Reading a nanobody interface on XisI, one mutation at a time

The surface in question is a patch on XisI, a bacterial protein, where an acidic stretch runs beside a greasier one. The acidic part holds Glu73, Glu74, Asp75, Glu78 and Asp79, with Met76, Thr77 and Gly80 among them. Next to it lie Leu97, Phe99, Gln100 and His101, then a helix that offers Ser103, Met104, Phe107 and Thr108, with Phe110 just beyond. Ala82 and Thr83 sit at the edge.

The binder is a nanobody, a single antibody domain that reaches its target mainly through three loops, CDR1 to CDR3. Its residues are numbered straight along the chain shown, not by an antibody scheme.

Target, XisI: MDRIVHYQNLIKHFFESYTSIWMAPPQPPYDIMLAFDDHHRQYMMRELGWTESRRIHRTILHVVLKNDKIWIEEDMTEDGIATYFLEQGVPRNDIVLGFQHPSMRPFTEFAVE
Starting nanobody: QVQLQESGGGLVQAGGSLRLSCAASGSISSNYIMGWYRQAPGKEREFVAAITSRGEAGYADSVKGRFTISRDNAKNTVYLQMNSLKPEDTAVYYCAVQGLTSPSNQYWGQGTQVTVSS

Folding the sequences together gives this model.
């Protein structure tokens, strides 16, 4: 199996599974929207809606496949999606914590780029 | 729940020095980093420096060599020594705490003003 296709499937599986947790009763007052772009290797989960007076329009997860690695650009999950990738056997050197400033990435024990 | 209180800001002449402090109330796990960001009027908030509980520090290129971040784990306090200050360093400086490998729990201070006169 192509490594990129394998990683794409892992990403989409997590996003779909995590969405199911959010949609379980009691349902949240906000919509969860998935945007998968295999061609541009971009994967997003967005939270959309309104409180009484405030717009809810934020990214829960944003993952990009770049240079054969999984870049985590945004991660609002409690345990972190990187934990899931490790459990699925993705090498630490194939994961980049994109939300960390480049100068801090050497200290994460994941890839710097 | 973590609350952050910055101190040490003020007015200083170019070439001068200031030392910022940020004290955290509550427990901070060893997986958290403490750091500093800054925001000038009309600009986006930008990274300045961060430090792990083990003392490993990272810096933005614009401050490297002039600023030093340090941490007292016993007091849950992070410090930013700012030397050779320039007018371009003028901003509100914010203390932040977040997970090193998971950013979902972030805490921000109220900010402290630093003004560097030419």
């Amino acid at each position: 199996m192509d490594r990129i296709v394998h990683y794409q499937n892992l990403i989409k599986h997590f996003f779909e599974s995590y969405t199911s947790i959010w949609m379980a009763p009691p349902q949240p007052p906000y919509d969860i929207m998935l945007a998968f772009d295999d061609h541009h290797r971009q994967y997003m989960m967005r939270e959309l809606g309104w409180t009484e007076s405030r717009r809810i329009h934020r990214t829960i997860l944003h993952v990009v496949l770049k240079n054969d690695k999984i870049w985590i650009e945004e991660d609002m999950t409690e345990d972190g999606i990187a934990t899931y990738f490790l459990e699925q056997g993705v090498p630490r050197n194939d994961i980049v914590l994109g939300f960390q400033h480049p100068s801090m990435r050497p200290f994460t024990e994941f890839a710097v780029e | 729940q973590v609350q952050l209180q910055e101190s040490g800001g003020g007015l200083v002449q170019a070439g001068g020095s200031l030392r910022l402090s940020c004290a955290a109330s509550g427990s901070i796990s060893s997986n958290y980093i403490m750091g500093w960001y800054r925001q000038a009027p009309g600009k986006e908030r930008e990274f300045v420096a961060a430090i792990t509980s083990r003392g490993e520090a990272g810096y933005a290129d614009s401050v490297k060599g002039r600023f030093t971040i340090s941490r007292d784990n016993a007091k849950n306090t992070v410090y930013l020594q700012m030397n050779s200050l320039k007018p371009e360093d003028t901003a509100v400086y914010y203390c932040a705490v977040q997970g090193l490998t998971s950013p979902s729990n972030q805490y921000w201070g109220q900010g402290t003003q630093v003004t560097v006169s030419s």

Every structure and every outcome here is computed; no laboratory measurement of affinity supports them.

In the starting model, CDR3 lies along the acidic stretch and the neighboring Gln100, while CDR1 and CDR2 cover the helix around Met104 and Phe107. Each trial changes one or two residues of the parent sequence, meaning the best design so far. A mutation is carried forward only if the prediction improves.

Trial 1. What happens when glycine 58 to tyrosine, in CDR2, is combined with leucine 100 to proline, in CDR3? Gly58 lies loosely near the target's Ser103, Met104 and Phe107. Leu100 makes a backbone hydrogen bond to Gln100 and packs against Thr108.

Result: the pair is predicted to be severely damaging, and the parent sequence stands. The model no longer settles on one placement of the binder, so there are no new contacts to read, and nothing shows which mutation is responsible.

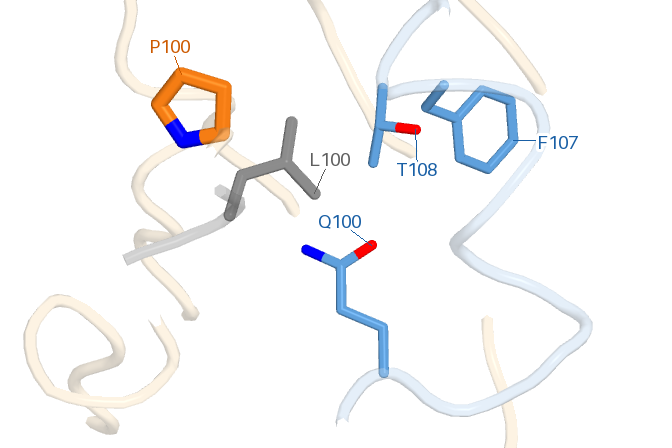
Leucine 100 to proline, near target residues Gln100, Phe107 and Thr108; the old side chain is gray, the new one orange and the target's residues blue. These views use one predicted model apiece and draw its polar contacts as dashes; some don't hold up in repeat predictions, and the text doesn't count them.

Trial 2. Does CDR3 gain from threonine 101 to isoleucine together with serine 102 to threonine? Thr101 packs against the target's Leu97 and Phe110. Ser102 has only loose contact with the stretch from Thr77 to Gly80 and with Phe99.

Result: the pair is predicted to bind more tightly, and both mutations join the parent sequence. Ile101 rests on Phe110, Thr102 packs on Asp79, and the binder's Gln98 gains a hydrogen bond to Gln100. A likely reason is that isoleucine is greasier than threonine and suits an aromatic neighbor, though the two changes are not separated.

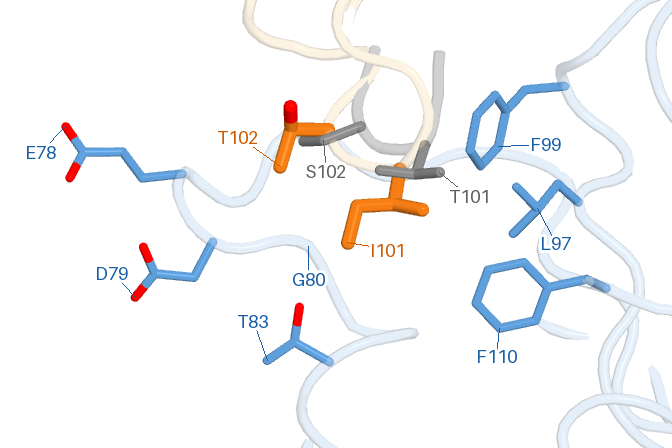
Threonine 101 to isoleucine and serine 102 to threonine, near target residues Asp79, Leu97, Phe99 and Phe110.

Trial 3. Can CDR3 use larger side chains through glycine 99 to lysine and leucine 100 to tyrosine? Gly99 only grazes the target's Gln100. Leu100 has its backbone bond to Gln100 and its packing on Thr108.

Result: computed binding is essentially unchanged, so the parent sequence stays as it was. The Lys99 side chain hydrogen-bonds to the backbone of Glu78, and Thr102 now bonds to the backbones of Asp75 and Thr77. Tyr100 keeps the backbone bond but loses Thr108. Gains and losses may roughly cancel.

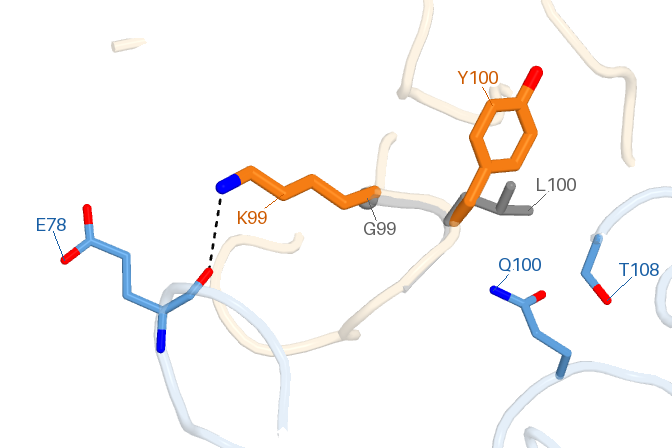
Glycine 99 to lysine and leucine 100 to tyrosine, near target residues Glu78, Gln100 and Thr108.

Trial 4. What do leucine 100 to tyrosine and isoleucine 101 to glutamate do together? Leu100 is placed as before, and Ile101 packs on the target's Phe110.

Result: computed binding goes down sharply, and neither mutation is kept. This happens even though Glu101 forms a salt bridge with the target's Arg92, hydrogen-bonds to Thr83 and still touches Phe110. Tyr100 keeps its backbone bond to Gln100. A plausible cause is the charge now sitting where a greasy side chain met Phe110; Tyr100 was tolerated in another pair, but this trial does not isolate the glutamate.

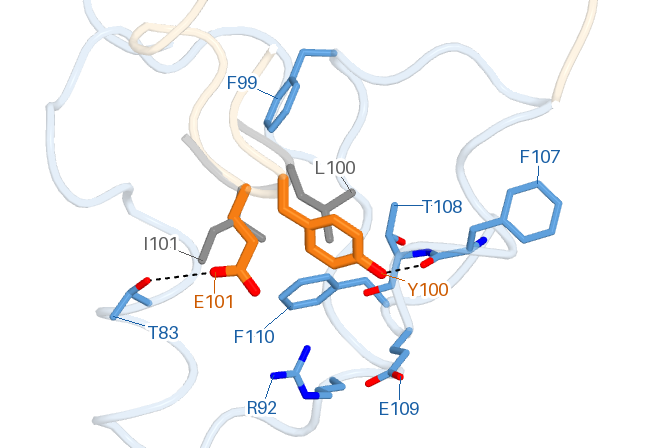
Leucine 100 to tyrosine and isoleucine 101 to glutamate, near target residues Thr83, Arg92 and Phe110.

Trial 5. How much depends on Arg54 in CDR2, tested by arginine 54 to histidine? The arginine side chain hydrogen-bonds to the backbone of the target's Phe107.

Result: the mutation is predicted to be tolerated, with no real change, and the parent sequence keeps its arginine. His54 finds no lasting contact with the target. The lost hydrogen bond seems to be worth little in this model.

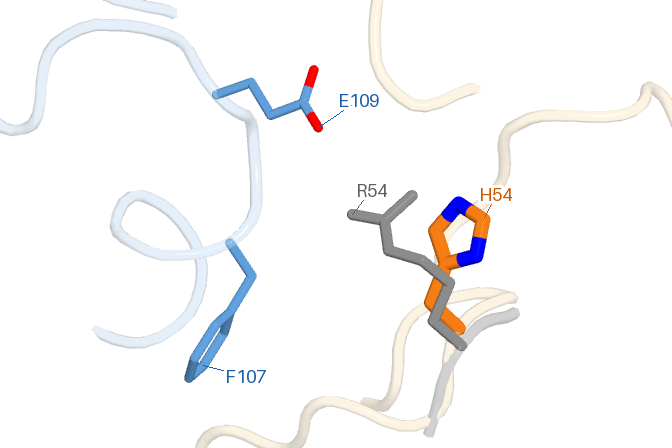
Arginine 54 to histidine, near target residues Phe107 and Glu109.

Trial 6. Does the side chain at the end of CDR2 matter, as tested by tyrosine 59 to lysine? Tyr59 holds the target's Ser103 through a backbone hydrogen bond.

Result: predicted affinity is about level, and Tyr59 stays. Lys59 makes the same backbone bond to Ser103. Since the backbone does the work, the side chain can probably change from aromatic to charged at little cost.

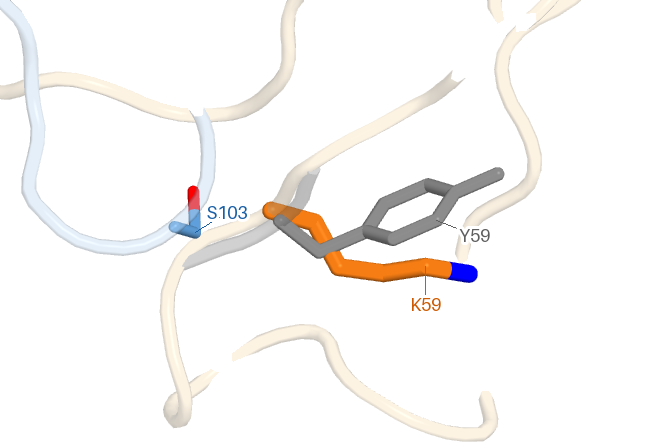
Tyrosine 59 to lysine, near target residue Ser103.

Trial 7. What follows from glycine 99 to arginine with serine 104 to alanine? Gly99 again only grazes Gln100. Ser104 packs on the target's Met76, and its side chain hydrogen-bonds to the backbone of Thr77.

Result: the modelled interaction gets stronger, and both mutations enter the parent sequence. The Arg99 side chain bonds to the backbone of Glu78, and Ala104 stays packed on Met76. Thr102 gives up its packing on Asp79 and bonds to the backbones of Asp75 and Thr77, Ile101 reaches Ala82, and Gln98 loses its bond to Gln100. Arginine's positive charge probably suits this acidic stretch, but the credit belongs to the pair.

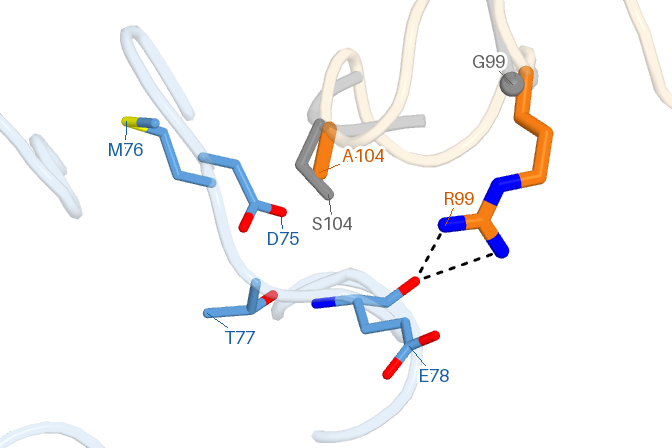
Glycine 99 to arginine and serine 104 to alanine, near target residues Asp75, Met76, Thr77 and Glu78.

Trial 8. Can greasier side chains serve at two positions, with tyrosine 59 to isoleucine and threonine 102 to leucine? Tyr59 has its backbone bond to Ser103. Thr102 hydrogen-bonds through its side chain to the backbones of Asp75 and Thr77 and packs on Gly80.

Result: the pair is predicted to bind more weakly, and the parent sequence is unchanged. Ile59 keeps its backbone bond. Leu102 packs on Asp75, while Ile101 loses Ala82 and Ala104 loses Met76. Leucine has no polar group to replace threonine's hydrogen bonds, which may explain the drop.

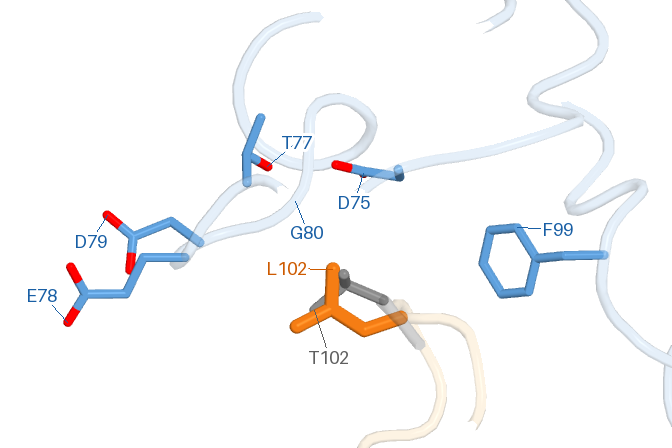
Threonine 102 to leucine, near target residues Asp75, Thr77, Asp79 and Gly80.

Trial 9. How does CDR3 respond to threonine 102 to glutamate alongside alanine 104 to tyrosine? Thr102 has the bonds just described, and Ala104 packs on Met76.

Result: this is predicted to be strongly damaging, and neither mutation is carried forward. Glu102 packs on Asp79 and Gly80 without the earlier hydrogen bonds. Tyr104 spreads over Met76, Thr77 and Glu78, and Ile101 trades Ala82 for Leu97. Placing a negative charge beside acidic residues is a likely penalty, though the bulky tyrosine may share the blame.

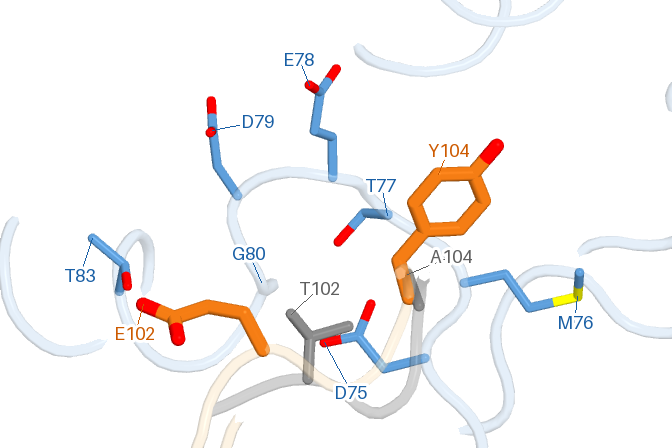
Threonine 102 to glutamate and alanine 104 to tyrosine, near target residues Asp75, Met76, Glu78 and Asp79.

Trial 10. Are other basic or partly basic side chains suitable, with arginine 99 to lysine and threonine 102 to histidine? Arg99 hydrogen-bonds to the backbone of Glu78, and Thr102 to those of Asp75 and Thr77.

Result: predicted affinity is lower, so Arg99 and Thr102 remain. Lys99 has only faint contact with Gln100. His102 packs on Glu78, Asp79 and Gly80 but makes none of threonine's bonds. The loss of polar contacts at both positions fits the result, without saying which matters more.

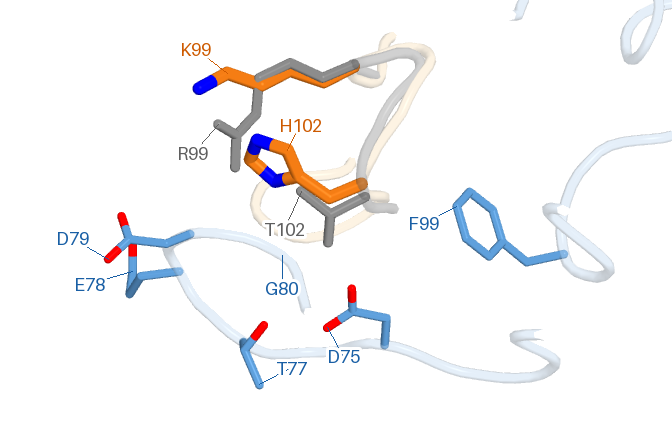
Arginine 99 to lysine and threonine 102 to histidine, near target residues Asp75, Thr77, Glu78 and Asp79.

Trial 11. What do glycine 58 to threonine and asparagine 105 to lysine bring? Gly58 sits loosely by Ser103, Met104 and Phe107, and Asn105 lies just within reach of Glu78.

Result: computed binding goes down, and the parent sequence holds. The new side chains do make contacts: Thr58 hydrogen-bonds to Ser103 and packs on Met104, while Lys105 forms a salt bridge with Glu78. Yet Ala50 loses Met104 and Tyr59 loses its backbone bond to Ser103. The added bulk at position 58 may disturb neighbors that were already well placed.

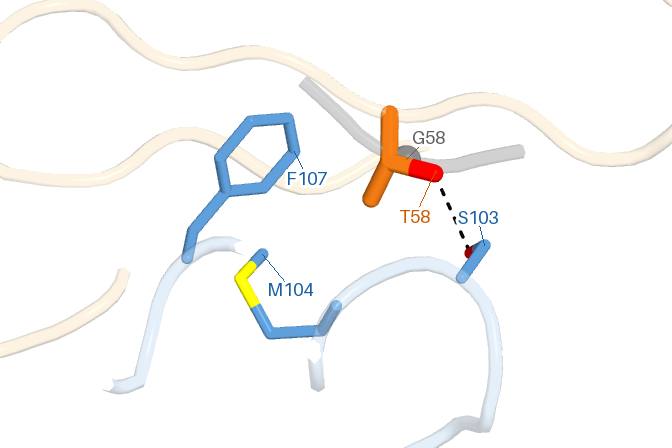
Glycine 58 to threonine, near target residues Ser103, Met104 and Phe107.

Trial 12. Does a small polar group matter at the center of CDR2, with alanine 50 to serine? Ala50 packs on the target's Met104.

Result: the mutation is predicted to be neutral, and alanine stays. Ser50 packs on Met104 just as alanine does. The two side chains are close in size, which probably accounts for the small effect.

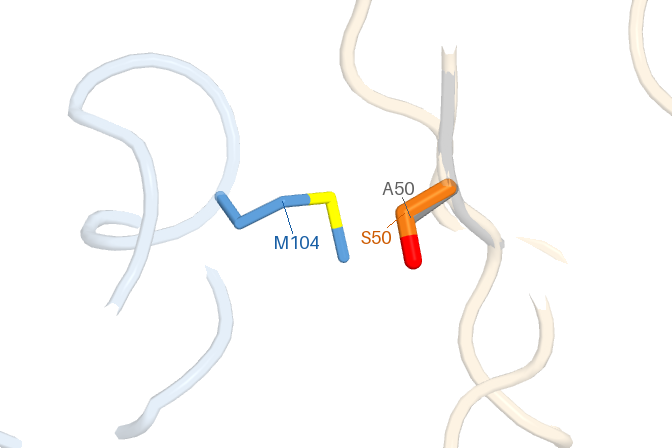
Alanine 50 to serine, near target residue Met104.

Trial 13. Can the helix be covered more fully by isoleucine 33 to tyrosine, in CDR1, and threonine 52 to leucine, in CDR2? Ile33 packs on Met104, and Thr52 lies loosely near Met104 and Phe107.

Result: the modelled interaction holds steady, and the parent sequence does not change. Tyr33 hydrogen-bonds to Gln100 and keeps Met104, Leu52 packs on Phe107, and Phe47 also reaches Met104. The contacts look richer, and they do not explain why the prediction fails to rise.

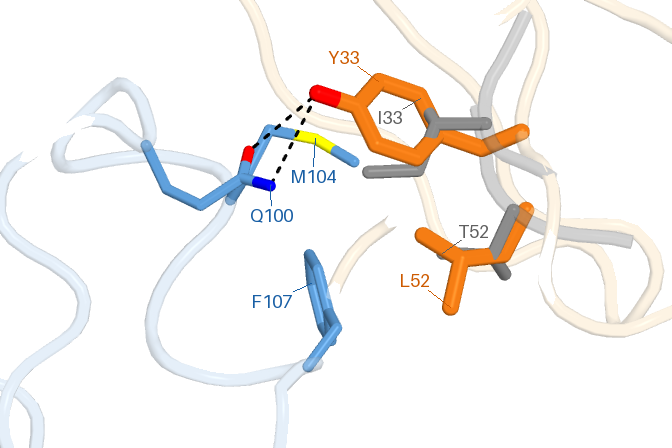
Isoleucine 33 to tyrosine and threonine 52 to leucine, near target residues Gln100, Met104 and Phe107.

Trial 14. What if two charged residues are replaced, by glutamate 56 to leucine and arginine 99 to tyrosine? Glu56 packs on the target's Phe107, and Arg99 bonds to the backbone of Glu78.

Result: the pair is predicted to bind far more weakly, and both charged residues stay. Leu56 has only slight contact with Phe107 and Glu109, and Tyr99 with Asp79. Ile33 and Ala50 shift from Met104 to Phe107, and Phe47 loses His101. Removing arginine's charge from the acidic stretch may contribute, but the whole CDR2 side also moves.

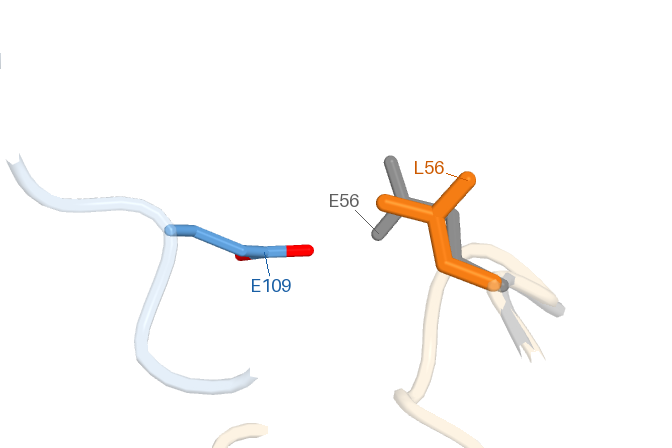
Glutamate 56 to leucine, near target residue Glu109, with the old binder laid onto the new pose.

Trial 15. How does CDR2 take glutamate 56 to methionine with glycine 58 to serine? Glu56 packs on Phe107, and Gly58 lies loosely over Ser103, Met104 and Phe107.

Result: predicted affinity is much lower, and the parent sequence stays. Met56 still packs on Phe107, and Ser58 hydrogen-bonds to Ser103 and packs on Met104. As with Thr58, Ala50 loses Met104 and Tyr59 loses its bond to Ser103. Even a modest side chain at 58 may crowd this spot, though the methionine could also be at fault.

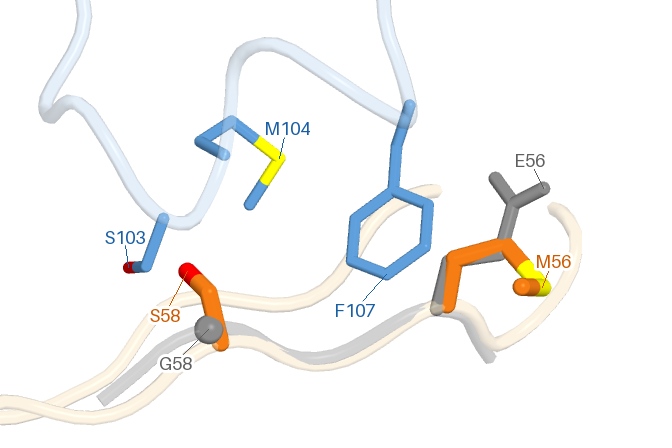
Glutamate 56 to methionine and glycine 58 to serine, near target residues Ser103, Met104 and Phe107.

Trial 16. Is a greasy residue needed in CDR1, as tested by isoleucine 33 to glutamine with isoleucine 51 to tyrosine? Ile33 packs on Met104, while Ile51 hardly reaches it.

Result: the pair is predicted to be tolerated, with no clear change, and both isoleucines remain. Gln33 hydrogen-bonds to Gln100 and still packs on Met104, while Tyr51 stays at the margin. The new polar contact may make up for the less greasy side chain.

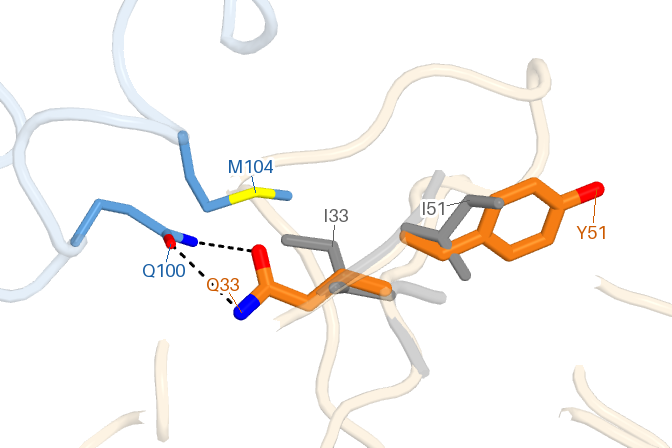
Isoleucine 33 to glutamine and isoleucine 51 to tyrosine, near target residues Gln100 and Met104.

Trial 17. What does position 58 do when changed alone, by glycine 58 to leucine? The glycine rests loosely near Ser103, Met104 and Phe107.

Result: the mutation is predicted to be severely damaging, and glycine is retained. Leu58 packs on Met104 and Phe107, but Phe47 loses His101 and Tyr59 loses its backbone bond to Ser103. With no partner mutation to blame, the likeliest cause is leucine's size.

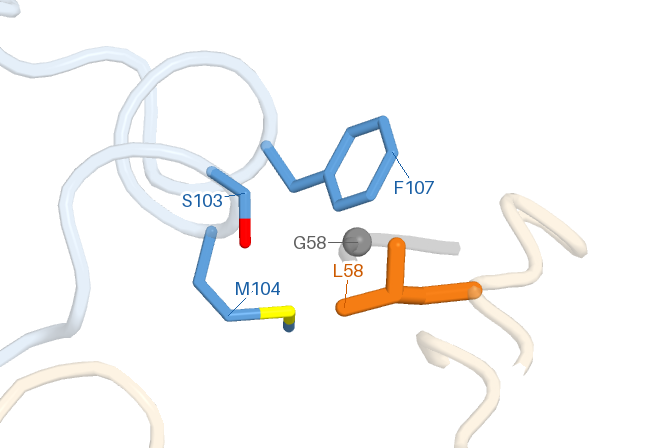
Glycine 58 to leucine, near target residues Ser103, Met104 and Phe107.

Trial 18. And position 104 alone, with alanine 104 to proline? Ala104 packs on Met76.

Result: computed binding falls steeply, and alanine stays. Pro104 keeps no lasting contact, Thr102 loses its bonds to Asp75 and Thr77, and Ile101 loses Ala82. Proline's rigid ring probably disturbs the loop around it.

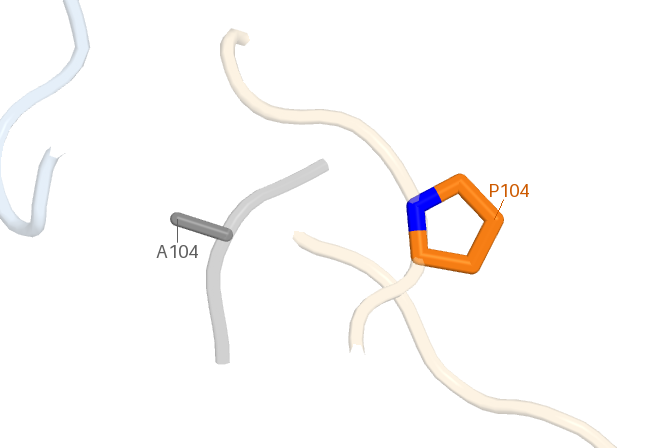
Alanine 104 to proline, with the old binder laid onto the new pose and no target residue close enough to be drawn.

Trial 19. What does proline 103 to glutamine change? Pro103 packs on the target's Asp75 and Phe99.

Result: the mutation is predicted to be advantageous, and it joins the parent sequence. Gln103 hydrogen-bonds to the backbone of Asp75 through both its side chain and its own backbone, and it packs on Glu74 and Phe99. Arg99 adds a backbone bond to Gln100, while Thr102 loses Gly80. A polar, uncharged side chain probably suits this polar edge better than proline does.

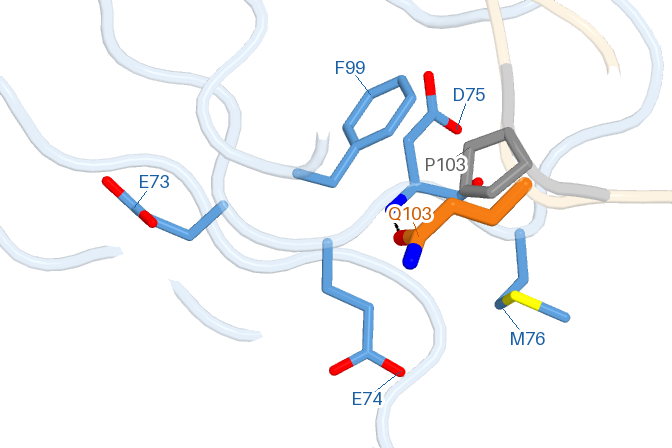
Proline 103 to glutamine, near target residues Glu74, Asp75 and Phe99.

That last parent sequence is the best design overall, and its predicted binding is far better than the start's. It carries Arg99, Ile101, Thr102, Gln103 and Ala104.

Final nanobody: QVQLQESGGGLVQAGGSLRLSCAASGSISSNYIMGWYRQAPGKEREFVAAITSRGEAGYADSVKGRFTISRDNAKNTVYLQMNSLKPEDTAVYYCAVQRLITQANQYWGQGTQVTVSS

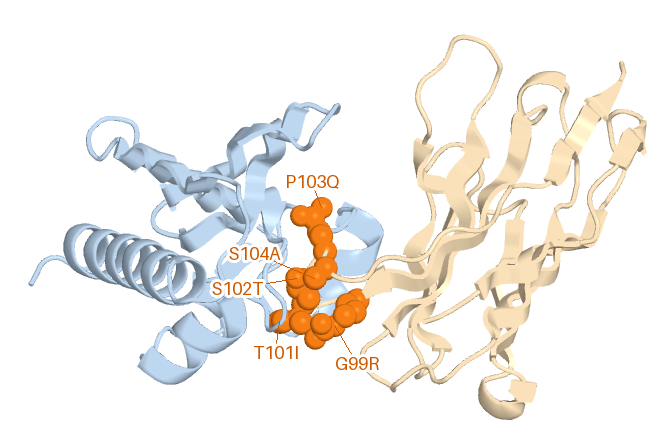
The whole final complex, with the target pale blue, the binder pale orange and the side chains that differ from the start shown as orange spheres.

What does this target want from a binder? The predictions favor a CDR3 that answers the acidic stretch with polar and positive groups. Position 103 has the clearest support, since glutamine beats proline on its own. Position 102 favors threonine, whose side chain bonds to the backbones of Asp75 and Thr77; leucine, glutamate and histidine all come out worse, though always with a partner mutation. Position 99 favors arginine. Lysine there brings no gain in either pair, and tyrosine appears in a strongly damaging one.

Position 101 seems to want a greasy side chain against Phe110, and glutamate is best avoided. Position 104 wants something small beside Met76: proline alone is severely damaging, and tyrosine does badly in its pair. Leu100 holds Gln100 through its backbone, so tyrosine can be tolerated there, while proline appears only in a failed pair.

On the helix side, glycine 58 is best left alone. Leucine fails there by itself, and every pair with a larger residue at 58 is also predicted to weaken binding. Glu56 is safest kept, although both of its replacements came with partners. Positions 33, 50 and 54 look forgiving, and so does 59 as long as its backbone bond to Ser103 survives. The broader lesson is that a new contact helps little, in these predictions, if it displaces good ones nearby.